# Substitutions in a minibinder against a glyoxalase-like protein

The starting design is a 67-residue minibinder with an N-terminal loop and three helices. Its target is a glyoxalase-like domain-containing protein from Actinomycetes, and the modelling does not settle on how the two sit together. All structures and binding effects here are computed estimates that only experiments could confirm.

Target sequence: MADAPARFKDLCLDATDHHALADWWCAAIGYVRRDELEDAGTPEEDEPRPHDWPVPIVDPAGEGPLMWIVPVPEPKTVKNRMHFDVVGETWPLLSAGATLVREADDEIEWSVLADPEGNEFCVFAPE

Starting design: SFGAYPLTEENKRLIRRQADRDYKKLIAEGFDEKLIDDFKQVVADGLEASDQDILAEAYRMYREIKQ

Predicted starting complex, target first:
Amino acid sequence: MADAPARFKDLCLDATDHHALADWWCAAIGYVRRDELEDAGTPEEDEPRPHDWPVPIVDPAGEGPLMWIVPVPEPKTVKNRMHFDVVGETWPLLSAGATLVREADDEIEWSVLADPEGNEFCVFAPE
Amino acid sequence: SFGAYPLTEENKRLIRRQADRDYKKLIAEGFDEKLIDDFKQVVADGLEASDQDILAEAYRMYREIKQ
Repeated sequence: MADAPARFKDLCLDATDHHALADWWCAAIGYVRRDELEDAGTPEEDEPRPHDWPVPIVDPAGEGPLMWIVPVPEPKTVKNRMHFDVVGETWPLLSAGATLVREADDEIEWSVLADPEGNEFCVFAPE
Repeated sequence: SFGAYPLTEENKRLIRRQADRDYKKLIAEGFDEKLIDDFKQVVADGLEASDQDILAEAYRMYREIKQ
């Protein structure tokens, strides 16, 4: 069990507008900013985080991984080699500013979308 | 918030196409036609206004029809 030299911890997603993309993903998959959870009963004595720091977003149910939305100056230019899989419906994501990369068809049961900064992800229909 | 990313004409075209498929499927599966008509109208209103909050309401209506 403890033979691996590392353990999975968190996800990071680079963004040129990290606050906007953090809010987008929170709305898309039902995550919240972690500081919003800490503010529920947590005093403001905790240091305000500088605007240019990464934004941590979490599953309020406590089941999904922590995601850090990390500010970087360069835009995405090539296909990502890692992507998320989500369960949901595509058209609300399209209405929110996602783009369609590949629609589900006879050969694949999922659609491939890109978030507003072009990060590809797969959408699987709910059961 | 979703409002930081404006709705494009291509996104509207794709939303309309998916919504039309959803209308046909809901009717074929025997869901309440009054609720389907209301959902259809809210989608149309949101697309005409390019209003993402109206489209989010339409998605909530879609989910309620299927419950």

Each step substitutes one or more binder residues in the running best, initially the starting design, and is compared with it.

## Helices 1 and 3 and the N-terminal loop

What N11Y does, in the prediction, is reduce binding. A small amide in binder helix 1 becomes a bulky aromatic ring. Neither version has a reliable placement on the target, so no particular contact explains the loss, and N11 stays.

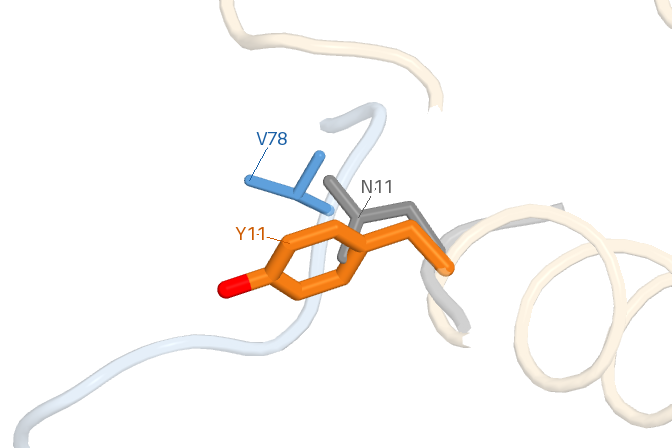
N11Y near target V78, with the old binder laid onto the new pose, the old side chain in gray, the new one in orange and the target in blue. The close-ups each come from a single predicted structure, whose polar contacts are dashed; only those that persist from model to model count as bonds in the text.

Swapping in Q52H and A58M is expected to leave a weaker binder. Both lie in helix 3, where an amide becomes an imidazole ring and a methyl group becomes a long, flexible chain. The pose remains uncertain, and this step cannot separate the two effects. The pair is dropped.

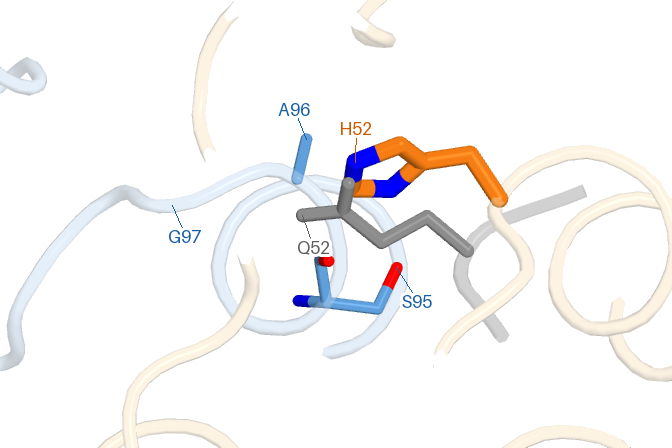
Q52H with target S95, A96 and G97.

Against the target, N11D makes for a worse predicted binder. Aspartate keeps nearly the shape of asparagine but adds a negative charge and gives up the side chain's hydrogen-bond donor. Size alone therefore seems insufficient at binder position 11, although there is no dependable pose to confirm this.

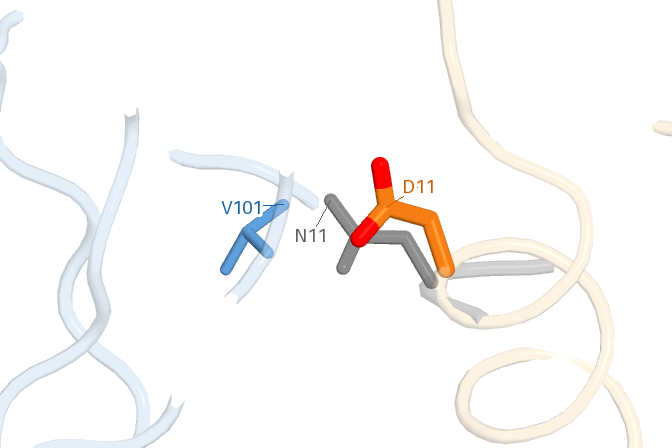
N11D near target V101, with the old binder laid onto the new pose.

For S1N, predicted binding is about flat. One small polar residue replaces another at the tip of the binder's N-terminal loop, and the placement stays unresolved. Chain ends are often mobile, which may explain the tolerance. The running best keeps S1.

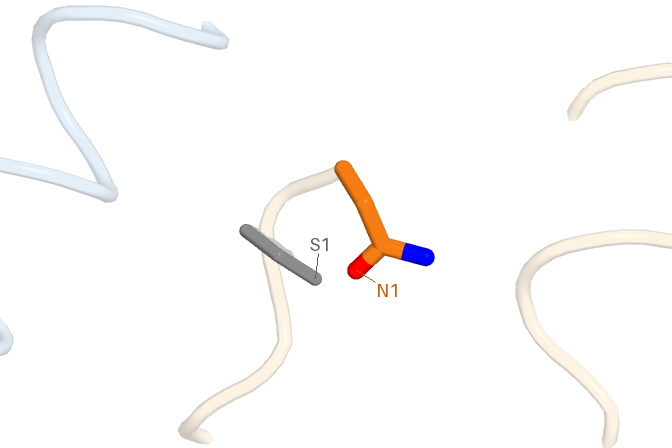
S1N, with the old binder laid onto the new pose and no target residue close enough to draw.

Evaluated together, F2L and N11F hurt computed binding. The binder loses an aromatic ring from its loop and gains one in place of the helix 1 amide. With no trustworthy contacts before or after, the loss cannot be assigned to either substitution.

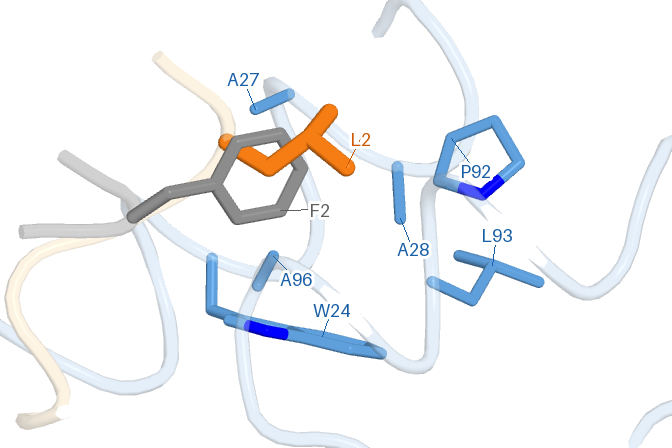
F2L among target W24, A27, A28, P92, L93 and A96.

Grafting I15N onto the running best loosens its modelled grip on the target. A branched hydrocarbon in helix 1 gives way to a polar amide that is less inclined to form a helix. Either property could matter, but the binding geometry is too uncertain to say which.

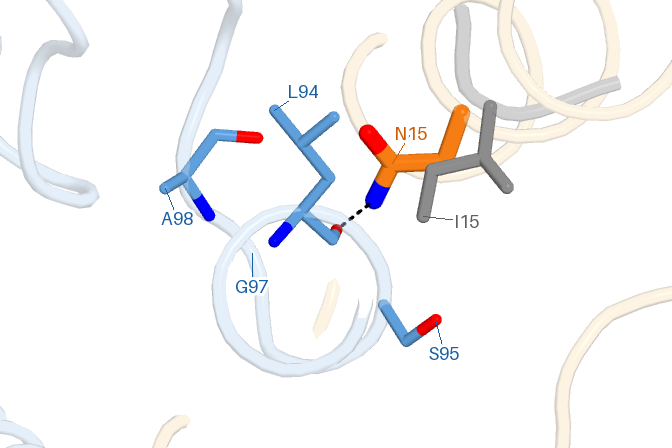
I15N near target L94, S95, G97 and A98, with the old binder laid onto the new pose.

The predicted effect of Q52F is to reduce binding. Phenylalanine adds nonpolar surface to helix 3 and removes a hydrogen-bonding side chain, without settling the pose. Together with the earlier histidine variant, this suggests that a flexible amide suits binder position 52 better than a ring.

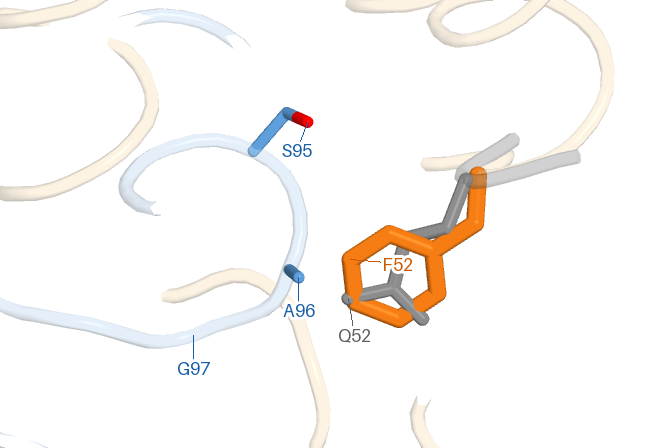
Q52F with target S95, A96 and G97.

Swapping in I15Y leaves a weaker binder in the model, again without a defined placement. Both a small amide and a large aromatic now rank below isoleucine at this helix 1 position, which points to a preference for a medium-sized aliphatic side chain.

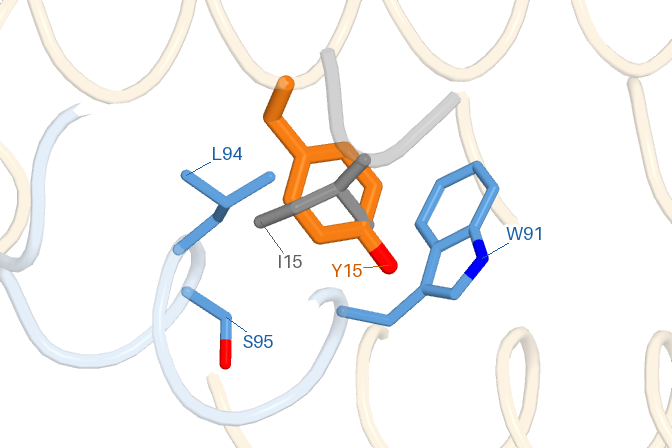
I15Y with target W91, L94 and S95.

L55D with Y59E makes for a worse predicted binder. Two largely hydrophobic side chains, one turn apart on helix 3, become carboxylates. These would be costly to bury and might be repelled by this acidic target, though the unresolved pose leaves both the cause and each substitution's share open.

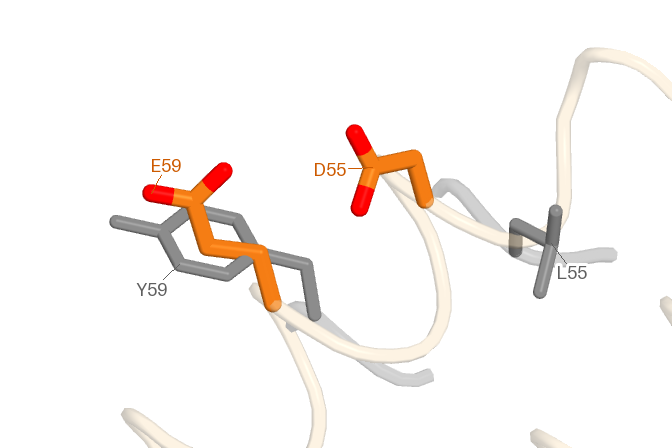
L55D and Y59E, with the old binder laid onto the new pose and no target residue close enough to draw.

For Y5L, computed binding is down. Leucine keeps this binder loop position hydrophobic but lacks the flat ring and hydroxyl of tyrosine. No reliable contacts show which feature matters, and the starting design remains the running best.

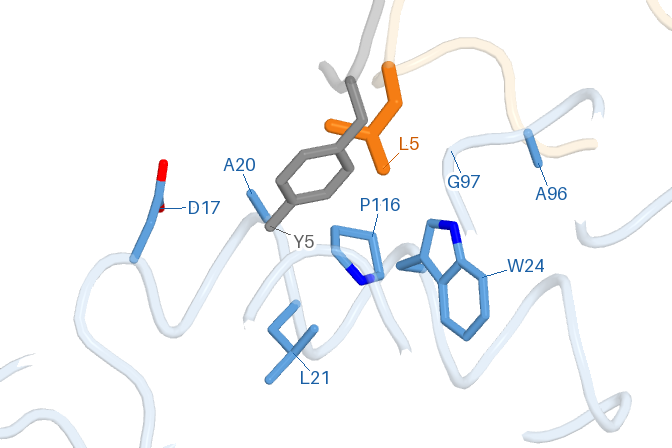
Y5L with target residues including A20, L21, W24 and P116.

On evaluation, A4K helps predicted binding, and it is carried forward. The binder now has a defined pose, although K4, in the N-terminal loop, makes no lasting contact with the target. Direct contacts therefore do not explain the gain. One possibility is that the added positive charge is attracted to the acidic target over a longer range.

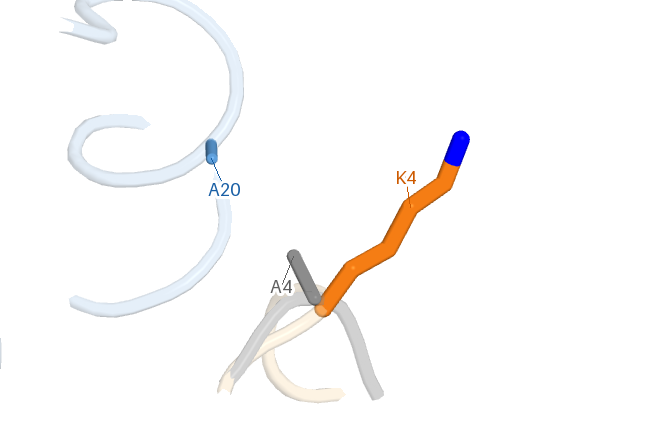
A4K near target A20.

## Around target L94 and S95

Grafting L7F and N11Y onto the running best greatly loosens its predicted grip. Before the change, binder L7 rests against target S95, and binder N11 hydrogen-bonds to the backbone of target L94 and A98, where a helix ends and turns into a loop. Afterwards the defined pose is gone.

A short amide is well suited to the exposed backbone at a helix end, and a ring probably cannot reproduce that geometry. This reading fits the earlier aromatic variants at binder position 11, as well as aspartate, which cannot donate a hydrogen bond. The contribution of L7F is not isolated, and both substitutions are dropped.

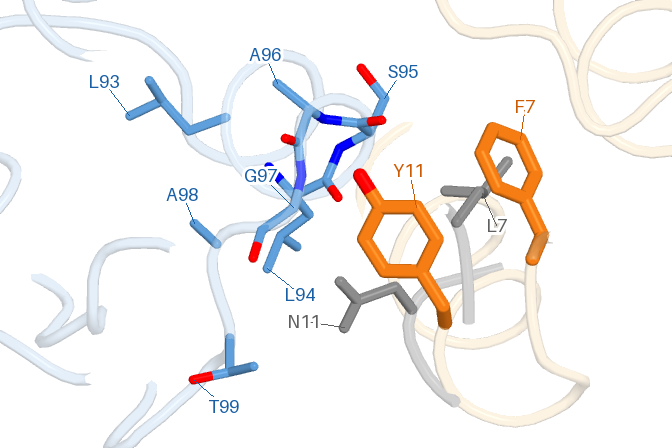
L7F and N11Y beside target L93 through T99, with the variant laid onto the earlier design's pose.

What I15M and Y62F do together is reduce modelled binding. Binder M15 still lies against target W91, L94 and S95, as I15 does. In helix 3, however, binder Y62 leans on target E89, whereas F62 has no persistent partner. Elsewhere, binder A58 gains contact with target W91, but binder D22 loses its hydrogen bond to that tryptophan and binder L55 leaves target S95.

The missing hydroxyl and the longer, unbranched methionine could each shift how the helices are seated. Neither substitution is kept.

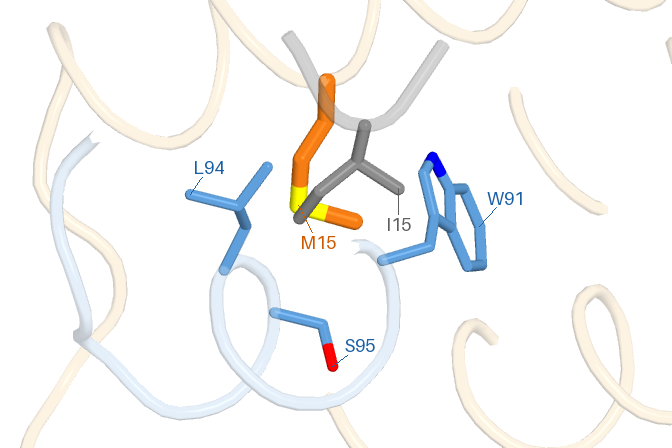
I15M with target W91, L94 and S95.

Swapping in L7K is predicted to leave a far weaker binder. The loop leucine sits against target S95, and with lysine there the binder no longer holds a reliable pose. Leucine may both cover this part of the target and organize the binder's loop, roles that a flexible, charged chain would fill poorly. Added positive charge is evidently not favored everywhere in the loop, and L7 stays.

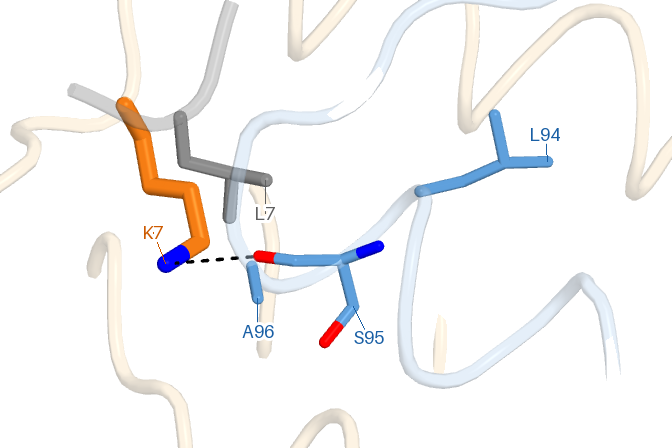
L7K with target L94, S95 and A96.

## Target W91 and the neighboring surface

Against the target, A58M makes for an essentially unchanged binder in the prediction. Alanine and methionine at this helix 3 position both only graze target W91, and the variant loses the contact between that tryptophan and F39 of binder helix 2. The extra length appears to add no useful packing, so A58 stays. The result also points toward Q52H as the cause of the earlier paired loss, although that pair lacks K4.

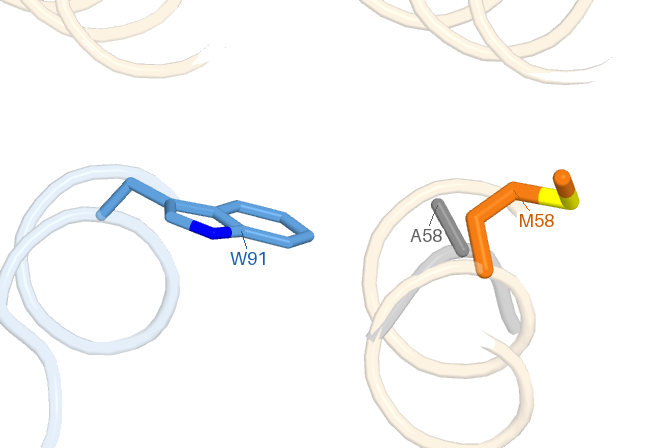
A58M beside target W91.

For N11W with I15N, predicted binding is sharply down. In the running best, binder N11 bonds to the backbone of target L94 and A98, while binder I15 fits against target W91, L94 and S95. The variant has no dependable placement. It puts a large ring at a compact polar site and an amide at a largely nonpolar one, plausibly disturbing two adjacent turns of helix 1. Both substitutions are set aside.

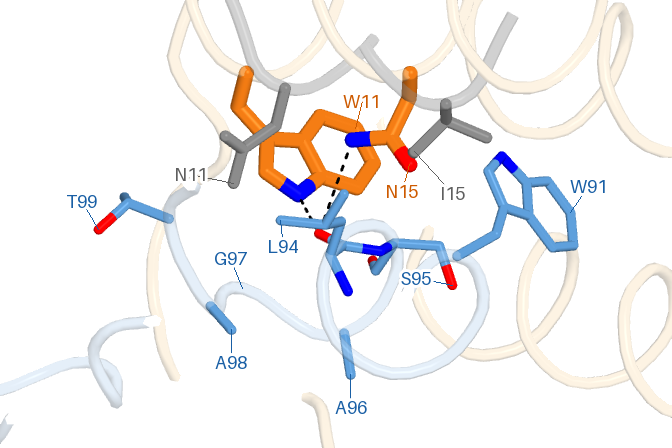
N11W and I15N with target W91 and L94 through T99.

When evaluated, A19V helps computed binding by a large margin and joins A4K in the running best. Alanine at this helix 1 position has no consistent target contact, whereas valine reaches target W91. Its two extra methyl groups probably fill space beside the indole ring and bury more nonpolar surface. Binder K4 also forms a salt bridge with target D17, so some of the gain may come from better seating of the loop.

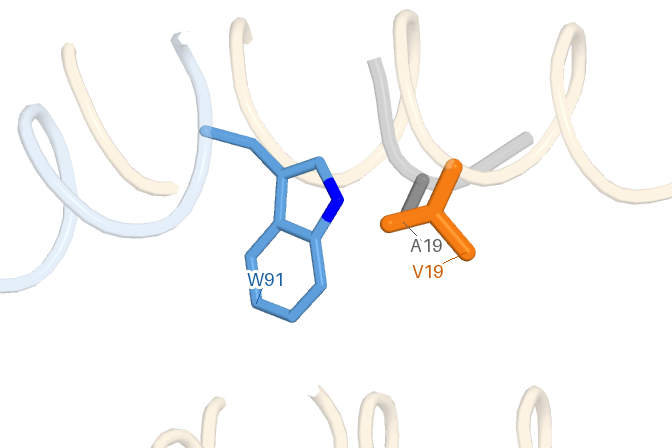
A19V beside target W91.

Grafting L14I and E64K onto the running best improves its predicted grip, and both are kept. In helix 1, binder I14 touches target L94 and the strand residue L100, just as leucine does. Binder position 64, in helix 3, makes no stable target contact with either charge. The new interactions come from binder Q18, which gains hydrogen bonds to target T90, E103 and the backbone of W91.

The different branching of isoleucine may adjust helix 1 enough to position Q18, one turn away, while the charge reversal may suit the acidic target. Neither substitution can be credited alone.

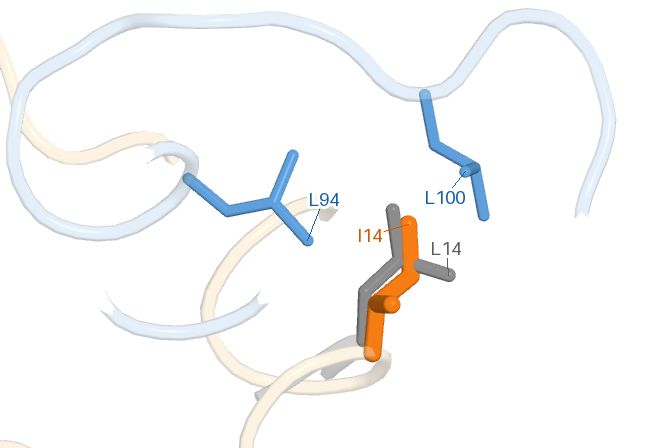
L14I with target L94 and L100.

## The whole interface

The best design of the series carries A4K, L14I, A19V and E64K. Its predicted binding is far better than that of the start, and its interface is modelled with confidence.

Final design: SFGKYPLTEENKRIIRRQVDRDYKKLIAEGFDEKLIDDFKQVVADGLEASDQDILAEAYRMYRKIKQ

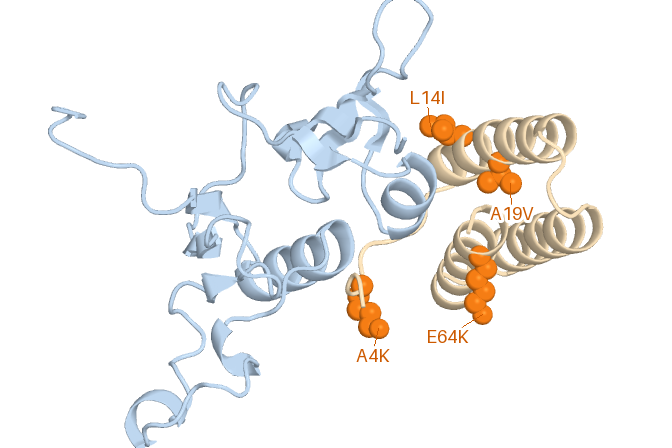
The final complex, with the target in pale blue, the binder in pale orange and the side chains that differ from the start as orange spheres.

The predictions favor a binder that surrounds the target helix running from T90 to A96, especially W91. Binder I15, Q18, V19, F39 and Y59 lie against this tryptophan, and binder D22 hydrogen-bonds to it, despite sitting near the like charge of target E89. Branched aliphatic residues suit binder positions 14, 15 and 19, with the clearest gain coming from valine at 19.

Around this patch, the favored side chains are polar. The amides of binder N11, Q18 and Q52 bond to the target backbone, with Q52 reaching target S95. Binder R17 and R21 form salt bridges with target E103, though neither is varied here, and binder Y62 hydrogen-bonds to target E89. Lysines at binder positions 4 and 64 accompany predicted gains, but neither is among the final design's steady contacts.

In the N-terminal loop, the predictions favor keeping the aromatic residues and the leucine. Binder F2 lies among target W24, A27, A28, L93 and A96. Binder Y5 meets target A20, W24 and P116 and bonds to the backbone of target L21, while binder L7 covers target S95.

The substitutions to avoid for predicted binding are lysine at binder position 7, leucine at 5, aspartate or an aromatic ring at 11, asparagine or tyrosine at 15, and a ring at 52. Acidic residues at 55 and 59 are also disfavored, at least as a pair.